# Nanobody swaps against a Neisseriales tetratricopeptide repeat

The nanobody covered a mostly helical surface on a tetratricopeptide repeat from Neisseriales, possibly one domain of a larger protein. That surface combined a groove between helices, short exposed loops and charged side chains on either flank. All structures and binding effects described here were computed, and none was measured.

Target sequence: MEVFAAFAASLGLMVSYYLMRRLWRQLRYVKPRDRGIDPVGEAEVFLAYGKVSEAVRVLKATVREEPDNLPAKITLLRAYSHSGDSKAYSLLARDVESRLQGQPVWKTIQQHGRELDPTNPLFNR

Starting nanobody: QVQLVESGGGLVQAEGSLRLSCLVSGDIFSSYMLGWYRQAPGKQREFVARISSNGNTAYADSVRGRFTISKDNSKKTLYLQMGSLQPEDTAVYYCRLFGFDGYWGQGTQVTVSS

Computed backbone of the complex, before any changes:
Amino acid sequence: MEVFAAFAASLGLMVSYYLMRRLWRQLRYVKPRDRGIDPVGEAEVFLAYGKVSEAVRVLKATVREEPDNLPAKITLLRAYSHSGDSKAYSLLARDVESRLQGQPVWKTIQQHGRELDPTNPLFNR
Amino acid sequence: QVQLVESGGGLVQAEGSLRLSCLVSGDIFSSYMLGWYRQAPGKQREFVARISSNGNTAYADSVRGRFTISKDNSKKTLYLQMGSLQPEDTAVYYCRLFGFDGYWGQGTQVTVSS
Repeated sequence: MEVFAAFAASLGLMVSYYLMRRLWRQLRYVKPRDRGIDPVGEAEVFLAYGKVSEAVRVLKATVREEPDNLPAKITLLRAYSHSGDSKAYSLLARDVESRLQGQPVWKTIQQHGRELDPTNPLFNR
Repeated sequence: QVQLVESGGGLVQAEGSLRLSCLVSGDIFSSYMLGWYRQAPGKQREFVARISSNGNTAYADSVRGRFTISKDNSKKTLYLQMGSLQPEDTAVYYCRLFGFDGYWGQGTQVTVSS
């Protein structure tokens, strides 16, 4: 009796986790219905108009409030790649390596990292 | 669309001087890092010099002390003053606008005769 109840509860938790994870993945792609200010989208507009300093300000605040916001960190790397802030670029690239390694965007980050900080092993491995 | 147009290349004798220019179309000139690369025949494109949006400069060791990078934001023009030129400086020189959304120029030939 107790063994079957424990198994059923574990299965329920696993199913709930899977459904919640799937929902969160879908919510991460729901951007057209965002009525609030999307700070990553705002920063991308700033970058499109060459307002790199404004983009950096918005994105740094976003990363401080949401340390797991990977899109914000990638956009911040883009901003640093344009301004040429090599130190900030390399520090942020190190922070995101484990989550991006193996993805196509990581090759892009490494390519531009070699331009900014060519001897850094992070961009050469 | 941003375009980079290099000029000022040509043939020059060893120990001579040359100034390259790169005109950048678009309003992003002052806020982006800019630089110069070069490619000699049969070799990989290599870094020469860069200037950050703040004006901080960096140079390849092979050109340090001989080349000076500068820019004029009002003219949207990047410069490379090349002095004490040697035959080893012979290459196509490319203007570079850095970053994920960056651009390359078409290049200008510099030939240094001995």

Residues are numbered sequentially along each chain, not by an antibody scheme. At the start, the binder's CDR1 loop lay against target Gly50, Val52 and His82, while Phe100 of its CDR3 sat in the groove. Binder Arg96 and Asp101 formed salt bridges with target Glu115 and Arg78, respectively. Each mutant was made from the best design so far and compared with it. Swaps always refer to the binder.

## Arg50Gly

Arg50Gly was predicted to diminish binding sharply. The CDR2 arginine had only grazed target Glu115 and Leu116, yet the mutant could not be placed with confidence. Glycine may have cost a favorable charge near the glutamate or loosened the strand supporting CDR2.

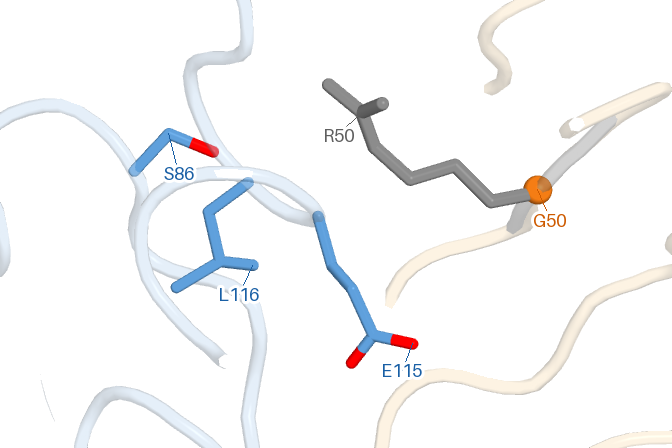
Arg50Gly is overlaid on the earlier pose near target Ser86, Glu115 and Leu116, with the old side chain gray, the new one orange and target residues blue. Each close-up shows one of several predicted models, with close polar atoms joined by dashes; the description keeps to bonds found in a majority of the models.

## Ile28Leu/Gly99Ala

With Ile28Leu/Gly99Ala, predicted binding was greatly reduced. In CDR1, Ile28 had rested on target Gly50, and in CDR3 the backbone of Gly99 had hydrogen-bonded to target His112. No reliable pose emerged. Even a methyl group can crowd a tight turn, but the two swaps could not be separated.

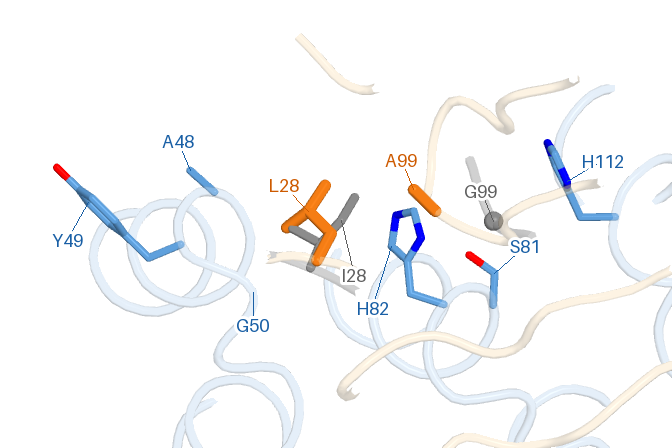
Ile28Leu/Gly99Ala is overlaid on the earlier pose near target Gly50, His82 and His112.

## Asn56Asp/Asp101Asn

The Asn56Asp/Asp101Asn mutant was less likely to bind, by the model, and its placement was uncertain. Asn56 in CDR2 had no consistent contact, whereas Asp101 had paired with target Arg78 and hydrogen-bonded to target His82. Asparagine cannot form a salt bridge, making position 101 the likelier, though unproven, cause.

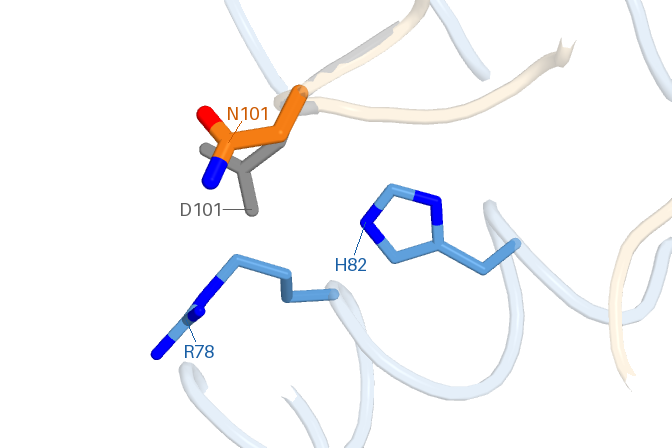
Asp101Asn is shown with target Arg78 and His82.

## Ile28Val

Ile28Val left predicted binding essentially unchanged. The shorter valine only brushed target Gly50, where isoleucine had packed against it, suggesting that this peripheral contact contributed little. The starting design remained the best so far.

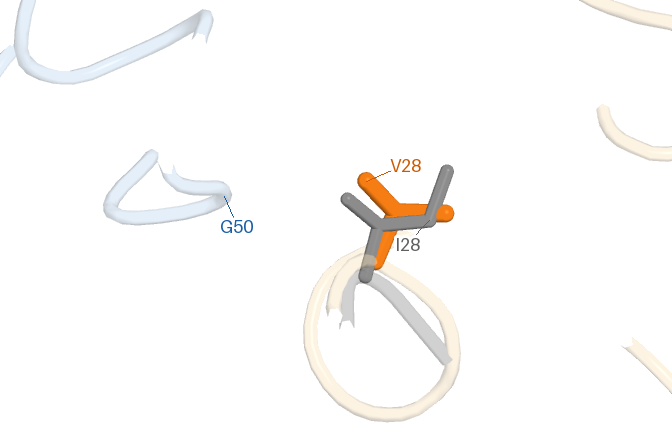
Ile28Val is shown with target Gly50.

## Ser52Asn/Asn54Ser

Ser52Asn/Asn54Ser improved predicted binding, and both CDR2 swaps were carried forward. Ser52 had scarcely reached target Ser83, but the longer asparagine lay against target Gly84 and hydrogen-bonded to its backbone. Neighboring binder Ser53 also settled onto target Ser83. Position 54 made no lasting contact before or after.

An amide suits the exposed backbone of a glycine loop, so Asn52 was the plausible source of the gain, although it was not tested alone.

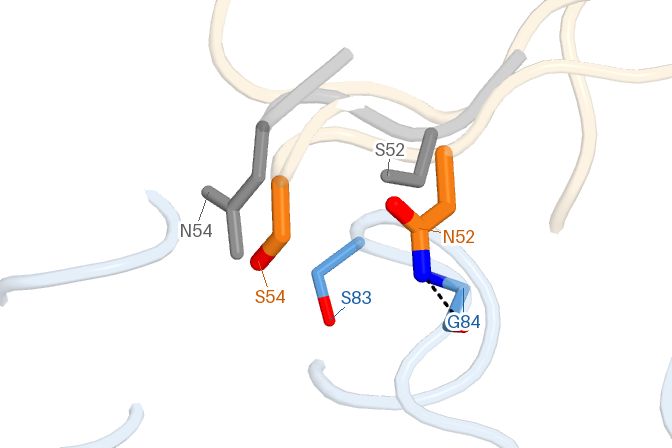
Ser52Asn/Asn54Ser is shown with target Ser83 and Gly84.

## Gly99Val/Gly102Leu

Predicted binding fell steeply with Gly99Val/Gly102Leu. In the best design so far, both CDR3 glycines lightly touched target His82, and Gly99 also skimmed target Ser81 and His112. The mutant had no dependable pose. Branched side chains may have lacked room or restricted the loop's backbone.

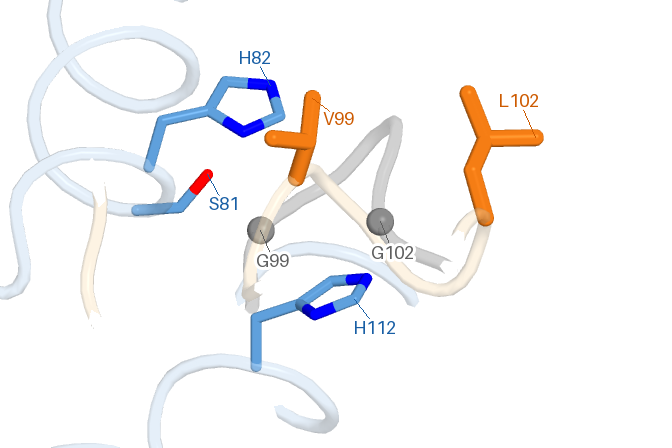
Gly99Val/Gly102Leu is overlaid on the earlier pose near target Ser81, His82 and His112.

## Ser53Thr/Gly102Lys

By the model, Ser53Thr/Gly102Lys was far less likely to bind, and no convincing pose was found. Ser53 had fitted against target Ser83, hydrogen-bonding to its backbone, while Gly102 had grazed target His82. Threonine's extra methyl could have upset that close fit, or lysine could have disturbed CDR3.

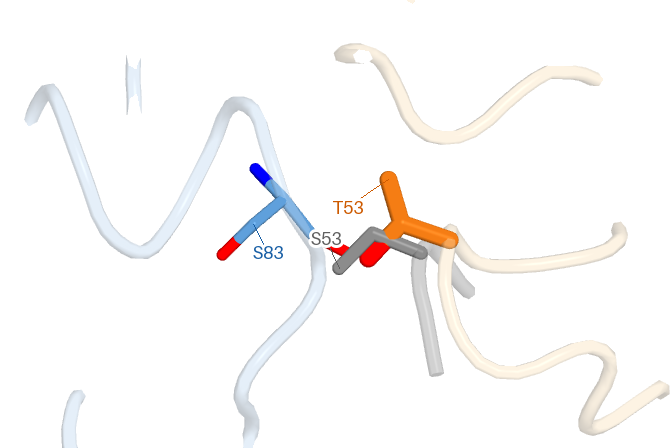
Ser53Thr is shown with target Ser83.

## Phe100Lys

Phe100Lys alone caused a large drop in predicted binding. The phenylalanine had nestled among target Leu77, Arg78, Ser81, Tyr89, Thr108, Ile109 and His112, with its backbone hydrogen-bonded to Ser81. Lysine yielded no trustworthy pose. A flexible, positive side chain was presumably a poor match for a partly hydrophobic groove already edged by arginine.

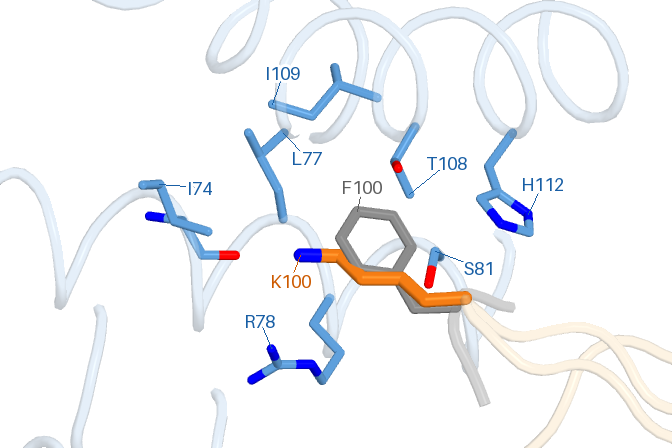
Phe100Lys is overlaid on the earlier pose among target Leu77, Arg78, Ser81, Thr108, Ile109 and His112.

## Tyr32Leu

Predicted binding was reduced by Tyr32Leu. The CDR1 tyrosine had leaned on target Val52 and His82, whereas leucine made only glancing contact with His82. Binder Ser31 also lost its packing against target Val52. Leucine seemed to lack the reach to cover this patch.

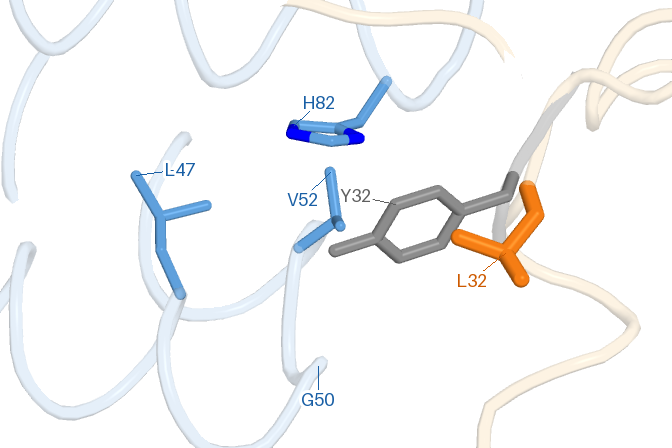
Tyr32Leu is shown with target Leu47, Gly50, Val52 and His82.

## Arg50Asn/Gly99Leu

Arg50Asn/Gly99Leu was predicted to weaken binding severely. In the best design so far, Arg50 hydrogen-bonded to the backbone of target Glu115 and Leu116, a span that asparagine probably could not bridge. Leucine also added bulk where Gly99 skimmed target Ser81, His82 and His112. The pose was unresolved, and either swap could have been responsible.

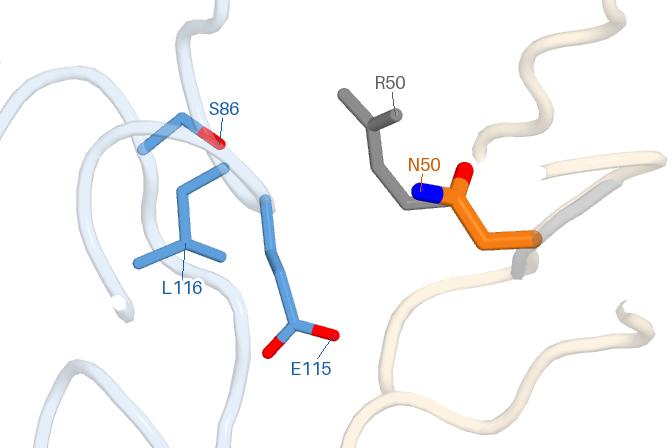
Arg50Asn is overlaid on the earlier pose near target Ser86, Glu115 and Leu116.

## Leu97Phe/Gly99Asp

The model rated Leu97Phe/Gly99Asp much less likely to bind and could not settle on a pose. Leu97 had no regular target contact, so a ring there may have altered the base of CDR3. Aspartate put a charge where Gly99 had passed close to target Ser81, His82 and His112. Like the earlier replacements of this glycine, it was not tested alone.

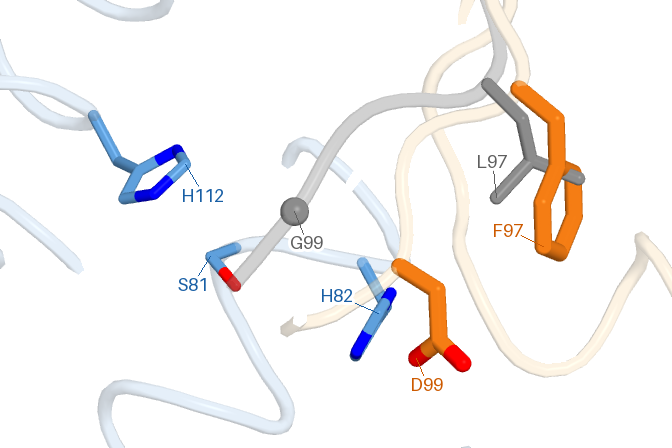
Leu97Phe/Gly99Asp is overlaid on the earlier pose near target Ser81, His82 and His112.

## Tyr32Asp/Phe100Leu

A large loss of predicted binding followed Tyr32Asp/Phe100Leu, which left the pose uncertain. The swaps removed the ring lying on target Val52 and His82 along with the ring in the groove. Aspartate offers little packing surface and leucine probably underfilled the groove, but their shares of the loss were unknown.

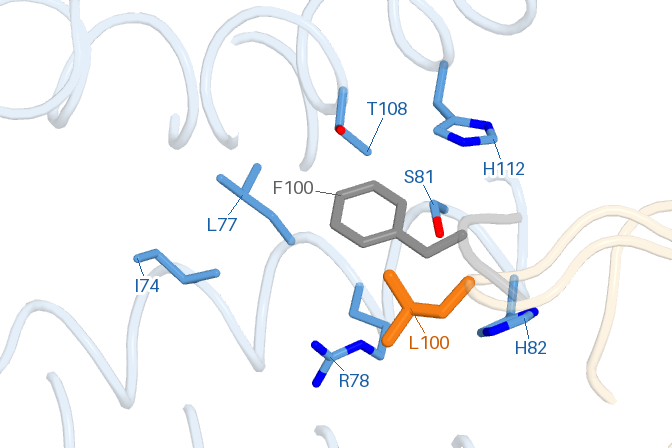
Phe100Leu is overlaid on the earlier pose among target Leu77, Arg78, Ser81, Thr108 and His112.

## Arg96His/Asp101Tyr

Arg96His/Asp101Tyr lowered predicted binding substantially and gave no credible pose. Arg96 had formed a salt bridge with target Glu115, which a shorter, mostly neutral histidine would struggle to keep. Asp101, which in this design packed against and hydrogen-bonded to target His82, gave way to a ring that may have been too bulky.

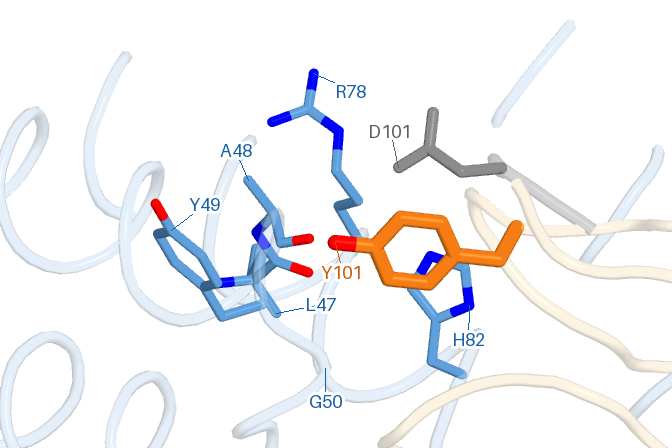
Asp101Tyr is overlaid on the earlier pose near target Tyr49, Arg78 and His82.

## Met33Gln/Arg50Asn

For Met33Gln/Arg50Asn, predicted binding was again much reduced, with no secure placement. Met33 in CDR1 had packed against target Gly84 and Leu116 and shared a main-chain hydrogen bond with target His82. Glutamine made that site more polar, while asparagine removed the arginine that reached the backbone of target Glu115 and Leu116. The result did not isolate the methionine's role.

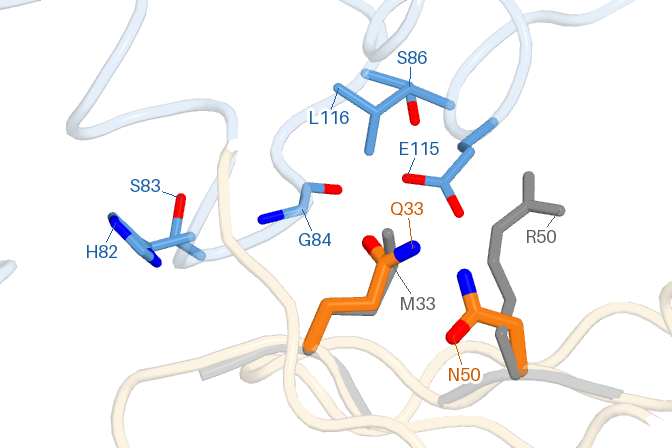
Met33Gln/Arg50Asn is overlaid on the earlier pose near target His82, Gly84, Glu115 and Leu116.

## Tyr32Arg/Asn56Asp

Tyr32Arg/Asn56Asp was predicted to boost binding greatly, and the mutant became the best design so far. Arg32 still packed against target His82 but gave up tyrosine's contact with target Val52. Asp56, like the asparagine before it, stayed clear of the target. Binder Phe98 lost its backbone hydrogen bond to target His82, and binder Asp101 stopped packing on that residue.

These contacts did not explain the gain. Arginine's long chain and flat tip may suit the histidine better than leucine or aspartate did, but neither swap could be credited alone. Asp56 was evidently tolerated here, which strengthened the suspicion that Asp101Asn had caused the earlier loss.

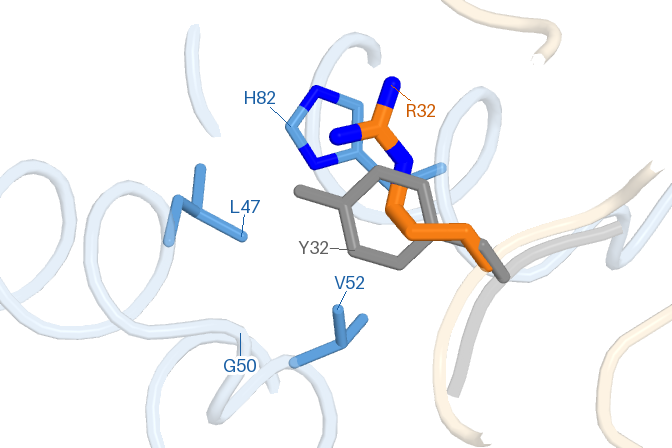
Tyr32Arg is shown with target Leu47, Gly50, Val52 and His82.

## Phe98Ile

With Phe98Ile, the nanobody was more likely to bind, by the model, and the swap was kept. Isoleucine in CDR3 packed against target Glu115 as the ring had. Binder Tyr37 and Arg96 now packed on that glutamate too, and the backbone of binder Phe100 gained a hydrogen bond to target His82. Binder Met33 lost contact with target Leu116, as did binder Phe100 with target Leu77. The smaller side chain may have let its neighbors close around the glutamate.

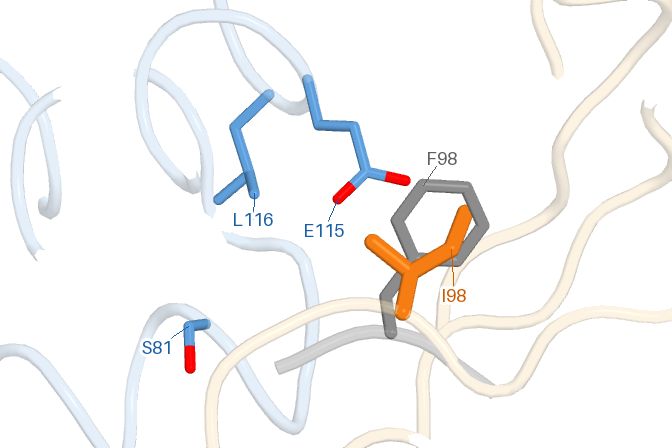
Phe98Ile is shown with target Ser81, Glu115 and Leu116.

## Arg32Tyr/Phe100Trp

Arg32Tyr/Phe100Trp diminished predicted binding markedly. The restored tyrosine hydrogen-bonded to the backbone of target Leu47 and covered target Gly50, Val52 and His82. Tryptophan reached target Ile74, Leu77 and Val105, but lost phenylalanine's packing on target Ser81 and Tyr89 and its backbone bond to His82. Binder Tyr37 and Arg96 also stopped packing against target Glu115.

The new contacts thus brought no net benefit. The larger ring may have shifted CDR3, though the reversion at position 32 could also account for the loss.

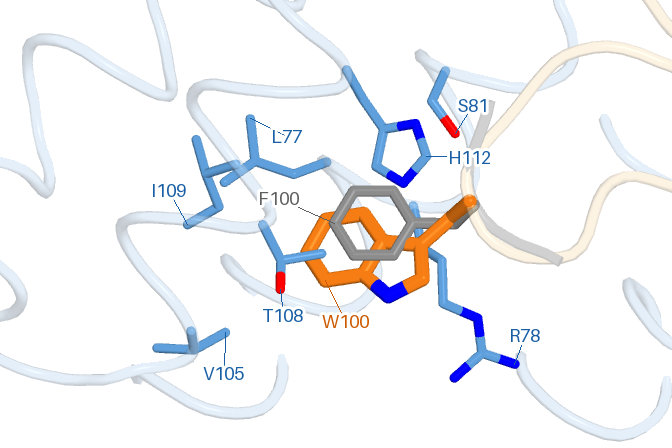
Phe100Trp is shown among target Leu77, Arg78, Ser81, Val105, Thr108, Ile109 and His112.

## Asn52Gln/Phe100Tyr

Predicted binding was strongly reduced with Asn52Gln/Phe100Tyr. Glutamine kept the hydrogen bond to the backbone of target Gly84 but no longer packed there, and binder Ser53 lost its bonds to target Ser83. Tyrosine kept most of the groove contacts but lost target Ile109, while binder Ser31 slipped off target Val52. The longer amide may have pushed CDR2 away, or the added hydroxyl may have fitted the groove poorly.

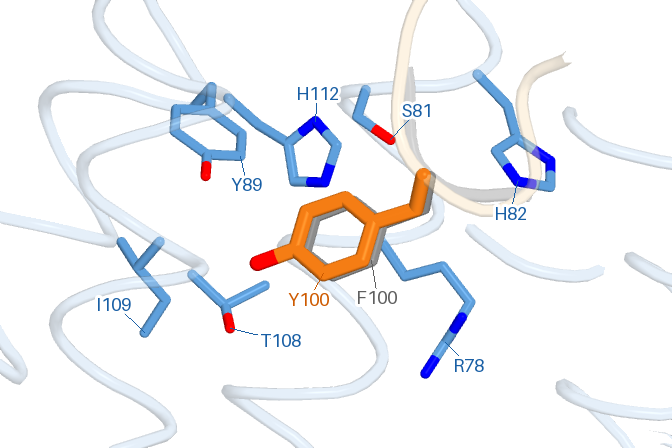
Phe100Tyr is shown among target Arg78, Ser81, Tyr89, Ile109 and His112, with the old binder overlaid on the new pose.

## Asp101Thr

Asp101Thr by itself was predicted to cut binding sharply. Aspartate had formed a salt bridge with target Arg78 and a hydrogen bond with target His82, whereas threonine offered only a backbone bond to His82. Binder Phe100 lost its own backbone bond to that histidine, and binder Arg96 its packing on target Glu115. Together with the asparagine and tyrosine mutants, this suggested that the carboxylate helped seat CDR3.

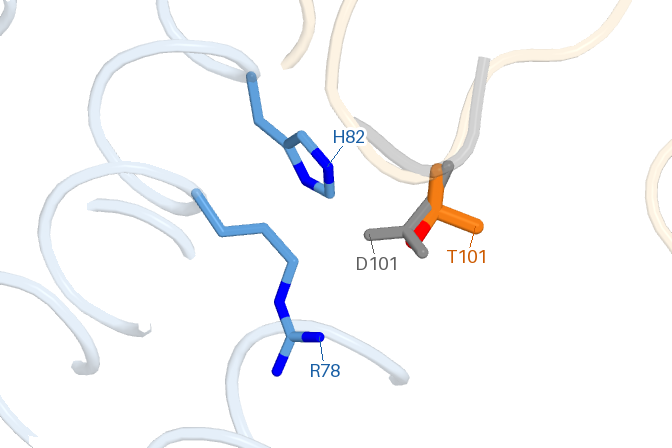
Asp101Thr is shown with target Arg78 and His82.

## The best design overall

The best design carried Tyr32Arg/Ser52Asn/Asn54Ser/Asn56Asp/Phe98Ile. Its predicted binding was greatly improved over the start, and its interface was modelled with confidence.

Final nanobody: QVQLVESGGGLVQAEGSLRLSCLVSGDIFSSRMLGWYRQAPGKQREFVARINSSGDTAYADSVRGRFTISKDNSKKTLYLQMGSLQPEDTAVYYCRLIGFDGYWGQGTQVTVSS

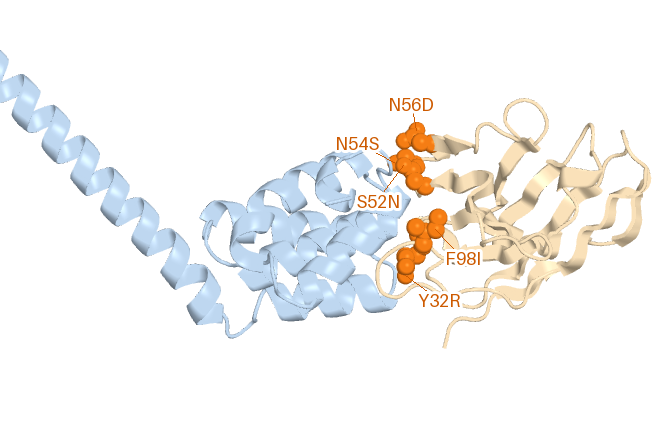
The whole final complex is shown with the target pale blue, the binder pale orange and side chains that differ from the start as orange spheres.

## What this target wants from a binder

The predictions favored a CDR3 with Phe100 in the groove formed by target Arg78, Ser81, Tyr89, Thr108, Ile109 and His112, and an acidic Asp101 facing target Arg78 and His82. Around target Glu115, they favored binder Arg96 as the charge partner, Tyr37 as a hydrogen-bond donor and isoleucine over phenylalanine at 98.

Elsewhere, the favored design gripped exposed target backbone: binder Met33 at His82, the compact polar Asn52 and Ser53 at Gly84 and Ser83, and the long Arg50 at Leu116. Arginine at binder position 32 lay on target His82, though its benefit was seen only together with Asp56. Binder position 28 tolerated a smaller hydrophobic residue.

The clearest things to avoid, each predicted to be harmful alone, were lysine at binder position 100, threonine at 101, glycine at 50 and leucine at 32. Paired swaps also argued, less firmly, against replacing binder Gly99 or Gly102, enlarging Asn52 or Ser53, or exchanging Phe100 for leucine, tyrosine or tryptophan.